Designing a minibinder for a pyridoxamine 5'-phosphate oxidase family protein

The surface that the binder covers is a patch of helices, strands and loops on a pyridoxamine 5'-phosphate oxidase family protein from Yinghuangia. The binder is a helical protein of 76 residues. All structures and outcomes here are computed predictions, untested by experiment.

Target sequence: MAELDRAEAMALLGGVEVGRVVFSQAALPAVRPVNFAVLGMDVVFRTRGGSPLARALDGNVVAFEADELDPADRTGWSVVVTGLAEVLGPGAEYDLLEATLPAPWAPGAYDRVVRIRVQLVTGRRIPRAGEDVRQPRLPSAGPASG

Starting binder: GEGELLDRVERARVFAKLRREYMRKATSQDLTSEELDRFEEAADALQAEVLAIPDGTITRAELKAEIRRRFDEALA

Structure prediction before any mutation:
């Protein structure tokens, strides 16, 4: 396993459309798969207004995870971000954020957007067989071949 | 269609889809963290420009072409 730096982790996150919000509900860990988008340092996804999920997220610190794993090659990556979630209702900001989201895979009455303002980023890569895994990628210390 | 003049929400939707496509492209290349940061910064700036285009002045085809041109340039 190789550690991803922040830029690589956020770029990988921005290239996929399904992830999991991880949060606390009634003092228990909970996980919900969602269709999402990345906008700068924000993770956004849809929810239903007035739901227990919306109440559990709004104003709270949550985690969000996405990954892309290849079982045949035993390679891939995973990214976890942590930050403050805010639930946004209808309005101009909602309209712009909602437009960025992929079509939801599950039908539903989605009338809110959750925005997670990312503060912490952790990413890991499963390298292909034979790759060197001892050194995280550095901004100026990448492969000499550039 | 491709000749339809777009409002701000429609422009945002076109940009988001292309941004996702290009983020996958960028991560498939062996870019340094600094190069990825520069690409992300360029993408954020382009988003602001796209949202600032007046409603009803750009077609879907024209917008897609300009966004692709700018993203290709940012990855060069």
């Amino acid at each position: 396993m190789a550690e991803l730096d922040r830029a690589e982790a956020m770029a990988l996150l921005g290239g996929v459309e399904v992830g999991r919000v991880v949060f606390s509900q009634a003092a228990l860990p909970a996980v919900r798969p969602v269709n999402f988008a990345v906008l700068g340092m924000d993770v956004v996804f849809r929810t239903r207004g007035g739901s227990p999920l919306a109440r559990a997220l709004d104003g709270n610190v949550v985690a969000f995870e996405a990954d892309e794993l290849d079982p045949a090659d035993r390679t891939g990556w995973s990214v976890v971000v942590t930050g403050l979630a805010e639930v946004l209702g209808p309005g101009a900001e909602y309209d712009l954020l909602e437009a960025t989201l992929p079509a939801p895979w599950a039908p539903g009455a989605y009338d809110r957007v959750v925005r997670i303002r990312v503060q912490l980023v952790t990413g890991r890569r499963i390298p292909r067989a034979g790759e060197d895994v001892r050194q995280p990628r550095l901004p100026s210390a990448g492969p000499a071949s550039g | 269609g491709e000749g339809e003049l777009l409002d701000r929400v429609e422009r945002a939707r076109v940009f988001a889809k292309l941004r996702r496509e290009y983020m996958r492209k960028a991560t498939s290349q062996d870019l340094t963290s600094e190069e990825l940061d520069r690409f992300e910064e360029a993408a954020d700036a382009l988003q602001a420009e796209v949202l600032a285009i007046p409603d009803g002045t750009i077609t879907r085809a024209e917008l897609k072409a300009e966004i692709r041109r700018r993203f290709d340039e940012a990855l060069a």

Each mutant is made from, and compared with, the best design so far, called the parent. Residues belong to the binder unless marked as the target's.

1. Problem: The starting binder has no reliable pose, so its contacts are unknown. What does R19->M + E34->Q do? Solution: The mutant ranks about the same, and the parent stays. With the pose still uncertain, contacts offer no explanation.

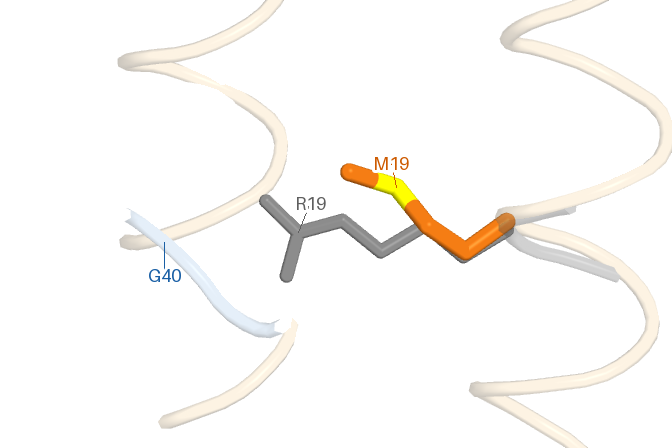
R19->M near target G40, with the old side chain gray, the new one orange and target residues blue. Each close-up shows one of several predicted models, with close polar atoms joined by dashes; a bond that most other predictions lack is treated as absent in the text.

2. Problem: R8->Y + R24->Q replaces two helix 1 arginines with no known partners. How does it fare? Solution: It ranks worse. This binder cannot be placed reliably either, leaving the cause unclear.

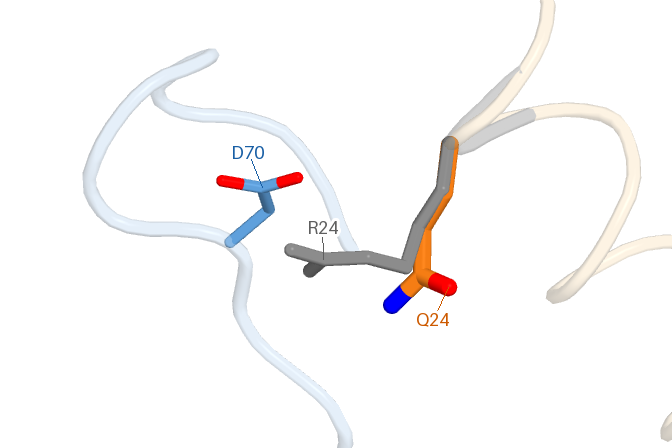
R24->Q near target D70, with the old binder laid onto the new pose.

3. Problem: R8->E + D37->E reverses a charge in helix 1 and lengthens an acid in helix 2, neither with known contacts. What follows? Solution: The mutant ranks better and becomes the parent. A pose emerges, with E8 against target L96 and E37 grazing target A7. Removing a positive charge may help, but neither edit is tested alone.

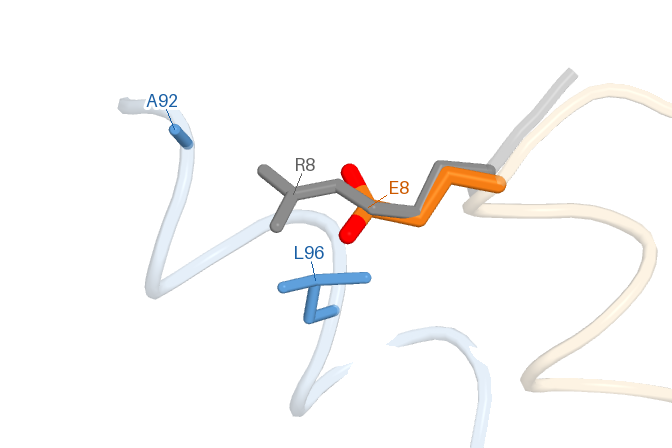
R8->E with target A92 and L96.

4. Problem: A12 in helix 1 brushes target L96 and A99, while loop residue Q29 has no lasting contact. What about A12->P + Q29->R? Solution: It ranks far worse. The pose becomes uncertain, plausibly because proline, lacking a backbone NH, disrupts the helix.

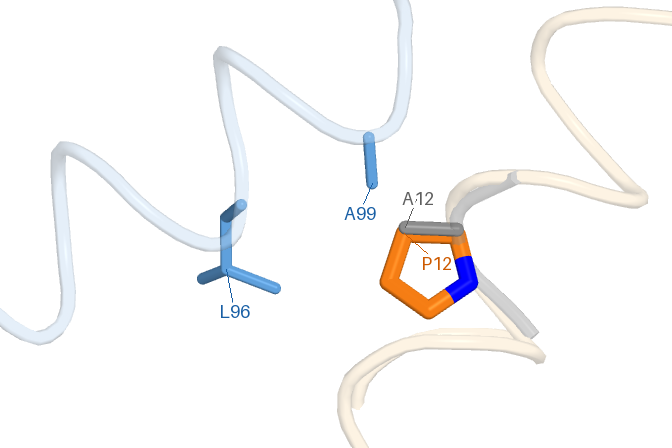
A12->P, laid onto the parent's pose, with target L96 and A99.

5. Problem: A16 in helix 1 rests on target T100, and L51 in helix 2 grazes target L96. How does A16->V + L51->Y compare? Solution: Its rank hardly changes, so the parent stays. V16 meets target L39 and T100, and Y51 brushes the latter. R20 trades a hydrogen bond to the backbone of target T100 for one to that of target F36. Salt bridges from R13 to target E98 and R20 to target E17 disappear, perhaps offsetting the added packing.

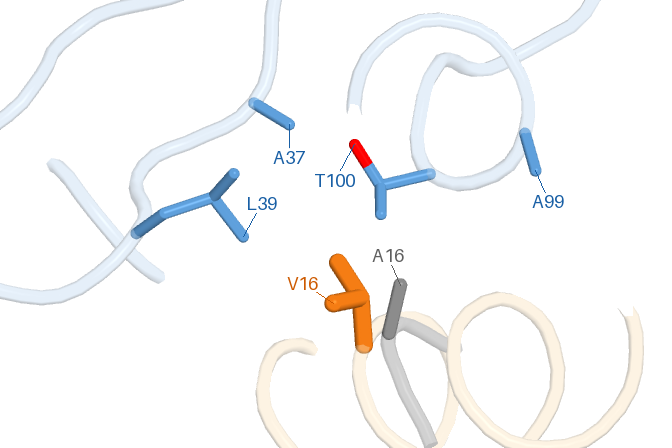
A16->V among target A37, L39, A99 and T100.

6. Problem: In helix 1, R19 skims target V38, L39 and G40. R24 lies against target G15 and A141, hydrogen-bonds to that glycine's backbone and forms a salt bridge with target E68. What does R19->I + R24->N bring? Solution: The design ranks far worse. No dependable pose remains, possibly because asparagine lacks the reach and charge of R24.

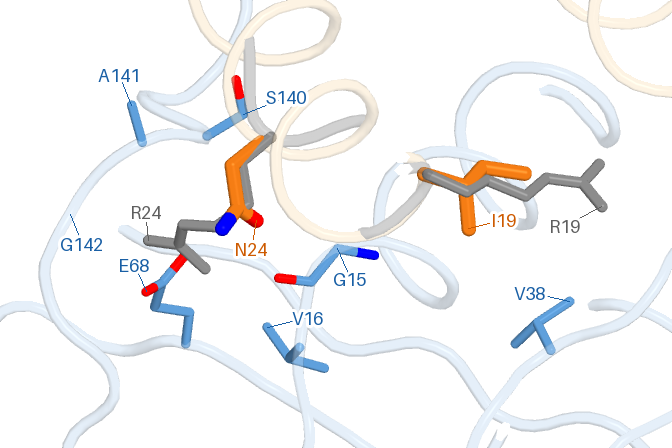
R24->N + R19->I, laid onto the parent's pose, near target G15, V38 and E68.

7. Problem: A12->V + R24->F adds bulk beside target L96 and A99 and replaces the arginine holding target G15 and E68. Where does it rank? Solution: Far worse than the parent. Its placement is uncertain; phenylalanine cannot make arginine's polar bonds, and valine may crowd its site.

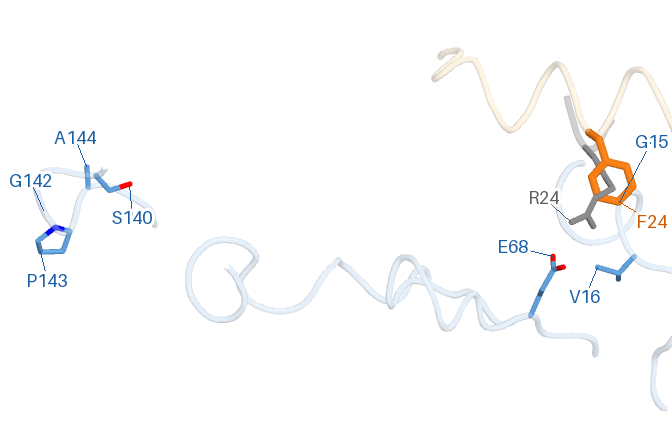
R24->F with target G15, V16 and E68.

8. Problem: R24->L + S28->T changes the same arginine and a helix 1 serine with no regular target partner. What happens? Solution: This mutant ranks far worse. It has no settled pose, and since S28 lies outside the interface, losing R24 is the likelier cause.

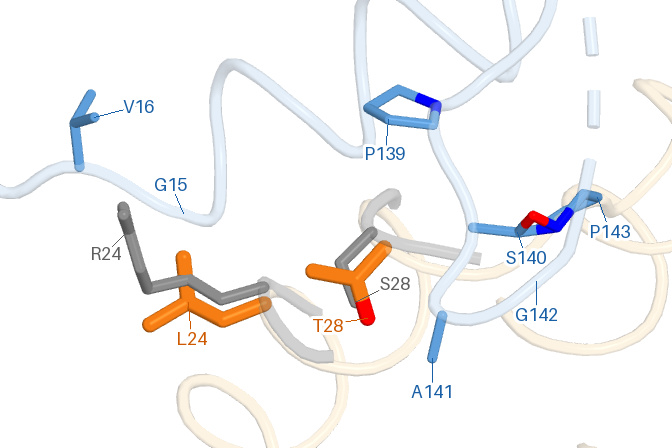
R24->L + S28->T near target G15, V16 and A141.

9. Problem: Along helix 1, E8 meets target L96, R19 skims target V38 to G40, and M23 covers target A11 and G14. What of E8->D + R19->K + M23->K? Solution: The combination ranks far worse. The pose is unreliable. Lysine's charge may suit the small nonpolar patch under M23 poorly, though the other edits could contribute.

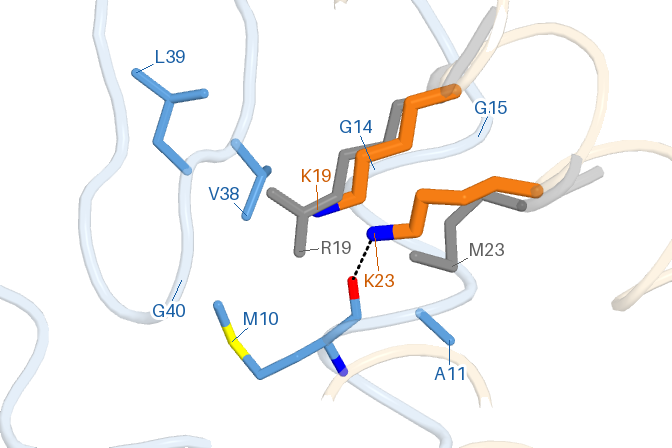
M23->K + R19->K with target A11, G14, V38 and G40.

10. Problem: R20 in helix 1 touches target P102, pairs with target E17 and hydrogen-bonds to the backbone of target T100. E40 in helix 2 touches target A11 and bonds to its backbone. How does R20->F + E40->A do? Solution: It ranks about level and is not kept. F20 lies across target G15, V16 and E17, A40 makes no lasting contact, and R13 loses its bridge to target E98. Ring packing may compensate for the missing polar bonds.

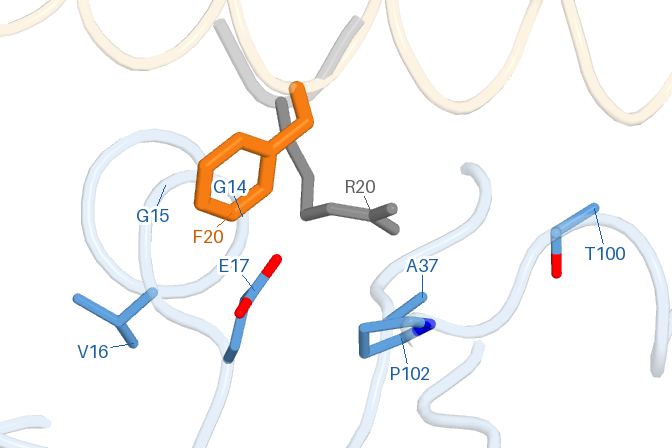
R20->F with target G15, V16, E17 and P102.

11. Problem: R20->Q + R24->F replaces the arginines paired with target E17 and E68. What results? Solution: A design that ranks far worse. It cannot be placed with confidence. R24->F also appears in mutant 7, making it the leading suspect.

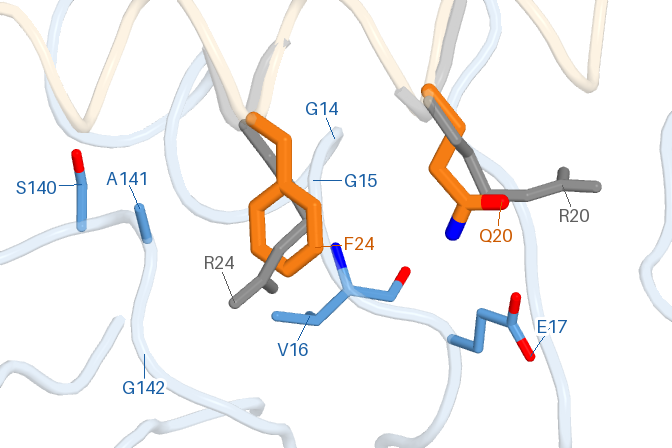
R24->F + R20->Q, laid onto the parent's pose, near target G15, V16 and E17.

12. Problem: E8 rests against target L96, which L51 only brushes. What is the effect of E8->W + L51->M? Solution: The mutant ranks worse. W8 spreads over target D95, L96 and A99, while M51 loses contact. A12, M23 and E37 gain packing, but V9 leaves target D95, R13 leaves target A99, and R20 loses its bridge to target E17. The bulky ring may shift the binder unfavorably.

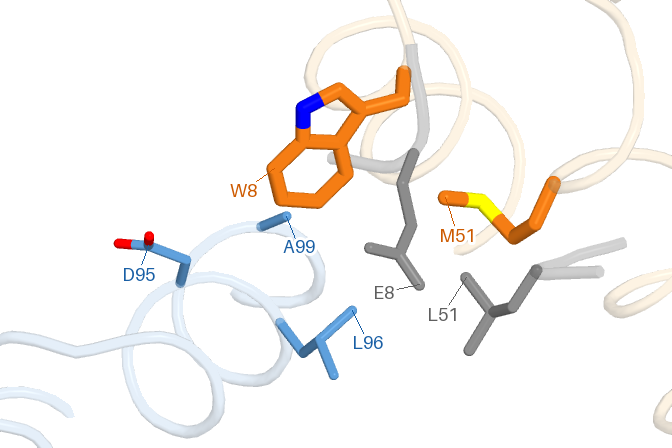
E8->W + L51->M with target D95, L96 and A99.

13. Problem: R20->V + M23->N shortens the arginine at target E17, T100 and P102 and the methionine over target A11 and G14. How does it compare? Solution: It ranks far worse. No clear pose survives. As in mutant 9, a polar residue replaces M23, suggesting that its nonpolar contact matters, although valine may also weaken the helix.

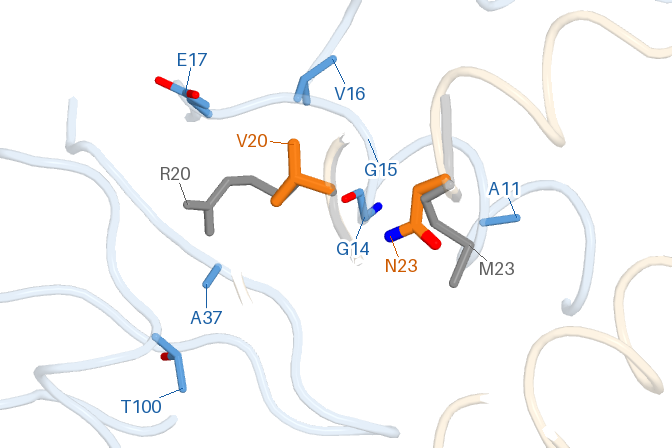
R20->V + M23->N, laid onto the parent's pose, near target A11, G14, E17 and T100.

14. Problem: In helix 2, E34 has no steady partner, while E40 touches target A11 and bonds to its backbone. What does E34->A + E40->L do? Solution: It ranks far better and becomes the parent. L40 covers target A7 and A11, A34 stays clear, and R19 gains a hydrogen bond to the backbone of target V38. The salt bridges to target E98 and E17 go, as does R20's bond to target T100. Leucine probably suits the alanine methyl groups better than an acid does, though E34->A may contribute.

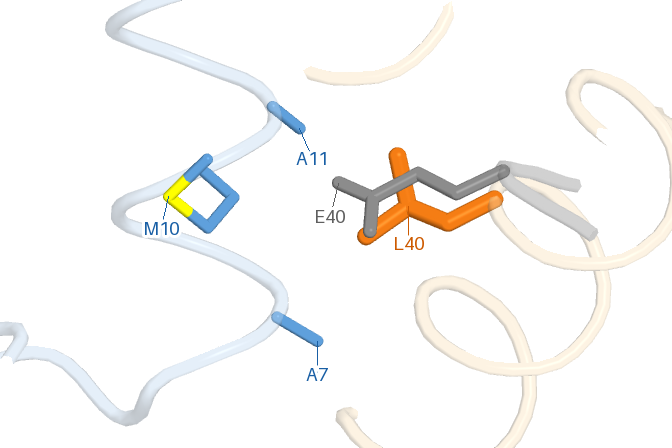
E40->L with target A7, M10 and A11.

15. Problem: R13 in helix 1 leans on target A99, and L36 in helix 2 on target E8. What comes of R13->I + L36->N? Solution: The pair ranks far worse. The pose is uncertain, perhaps because both replacements fit their patches less well and favor helices less.

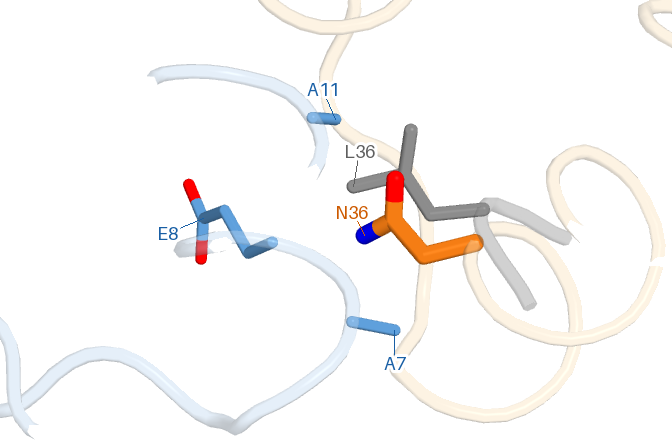
L36->N with target A7, E8 and A11.

16. Problem: R20 now lies against target G15, E17 and P102, R24 holds target G15 and E68, and L36 meets target E8. What about R20->L + R24->Q + L36->E? Solution: Together they rank far worse. There is no trustworthy pose. Glutamine cannot keep R24's salt bridge, and E36 may repel target E8.

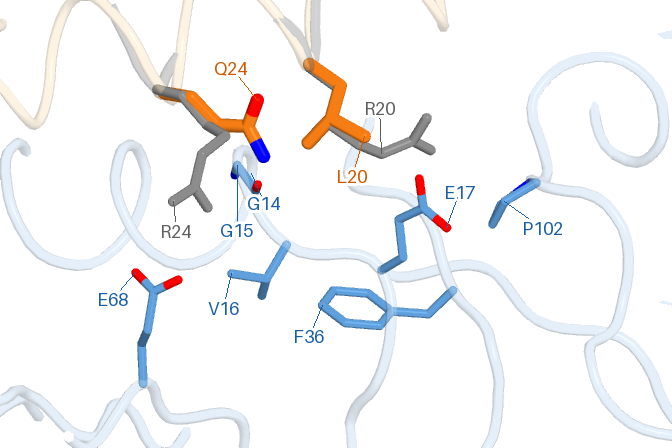
R20->L + R24->Q, laid onto the parent's pose, near target G15, E17 and E68.

17. Problem: In helix 2, L40 covers target A7 and A11, and D44 grazes target G40. How does L40->I + D44->M fare? Solution: It ranks far worse. I40 keeps both alanine contacts and M44 settles against target G40, so the contacts do not explain the drop.

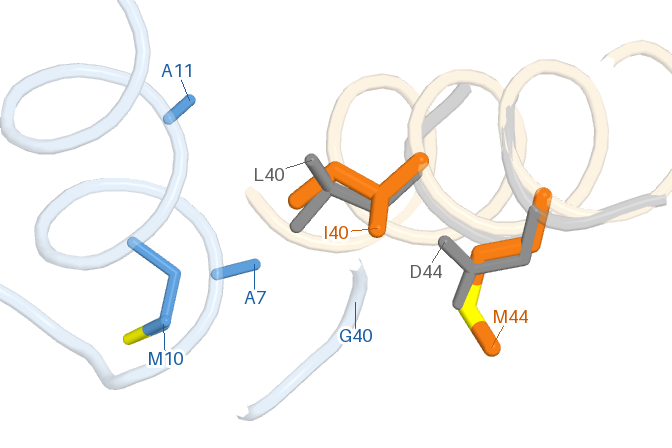
L40->I + D44->M with target A7, M10, A11 and G40.

18. Problem: E8 meets target L96; in helix 2, A42 has no regular contact and Q47 skims target L39. Where does E8->N + A42->F + Q47->F rank? Solution: Better, making it the parent. F47 sits against target L39, while F42 stays off the target. N8 only brushes target L96, which A12 and L51 now engage more fully. Closer nonpolar packing around both target leucines is a likely reason, but no edit is isolated.

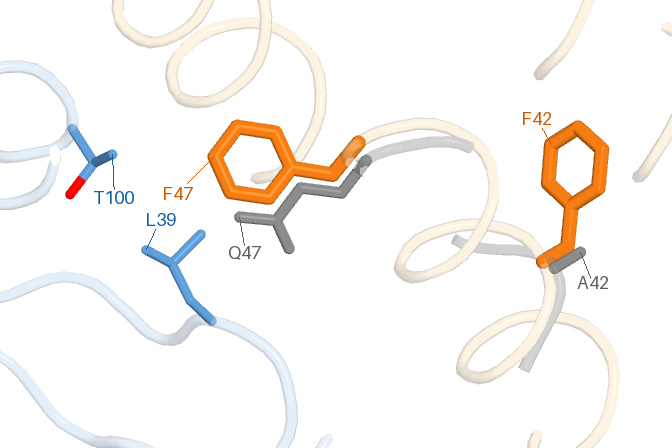
Q47->F + A42->F with target L39 and T100.

19. Problem: A12 rests on target L96 and R13 on target A99, while R19 touches target V38 and bonds to its backbone. What follows from A12->Y + R13->L + R19->N? Solution: The mutant ranks far worse. Its pose is unresolved. Tyrosine may overfill the alanine's space, and asparagine is probably too short to keep R19's bond.

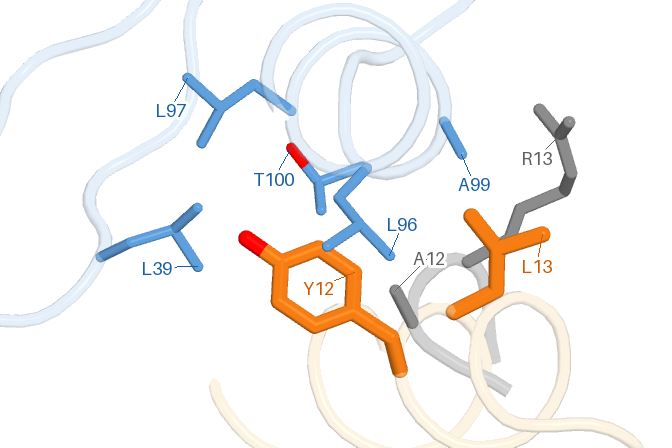
A12->Y + R13->L among target L39, L96, A99 and T100.

The best design overall is mutant 18, which ranks far better than the start and has a confidently predicted interface. Relative to the start, it carries R8->N + E34->A + D37->E + E40->L + A42->F + Q47->F.

Final binder: GEGELLDNVERARVFAKLRREYMRKATSQDLTSAELERFLEFADALFAEVLAIPDGTITRAELKAEIRRRFDEALA

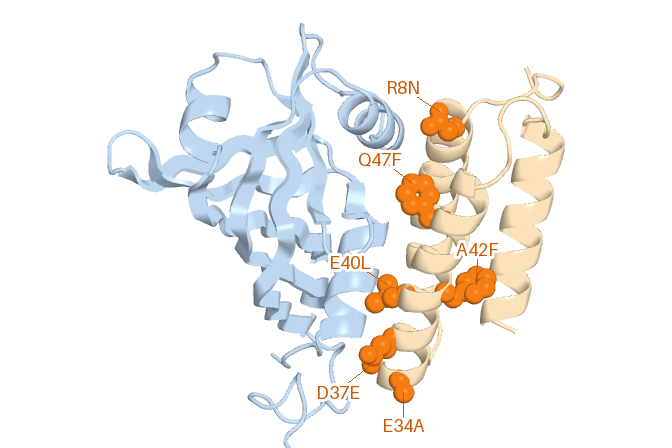
The whole final complex, with the target pale blue, the binder pale orange and side chains that differ from the start as orange spheres.

In helix 1, the predictions favor long arginines that reach the target's backbone. R24 bonds to target G15 and pairs with target E68, and every mutant replacing it ranks worse or far worse, though always alongside other edits. R19 bonds to target V38, and R20 to target V16 and F36, although one mutant tolerates phenylalanine at position 20. The salt bridges to target E17 and E98 appear dispensable.

Around these, the predictions favor nonpolar contact: M23 on target A11 and G14, L36 on target E8, L40 on target A7 and A11, F47 on target L39, and L51 and the small A12 on target L96. V9, R13, A16 and T27 add packing, and S33 hydrogen-bonds to target D5. With the caution that every edit comes in combination, they argue against replacing R24, putting polar residues at binder positions 23 or 36, placing proline or larger side chains at 12 or aromatic rings at 8, and pairing isoleucine at 40 with methionine at 44.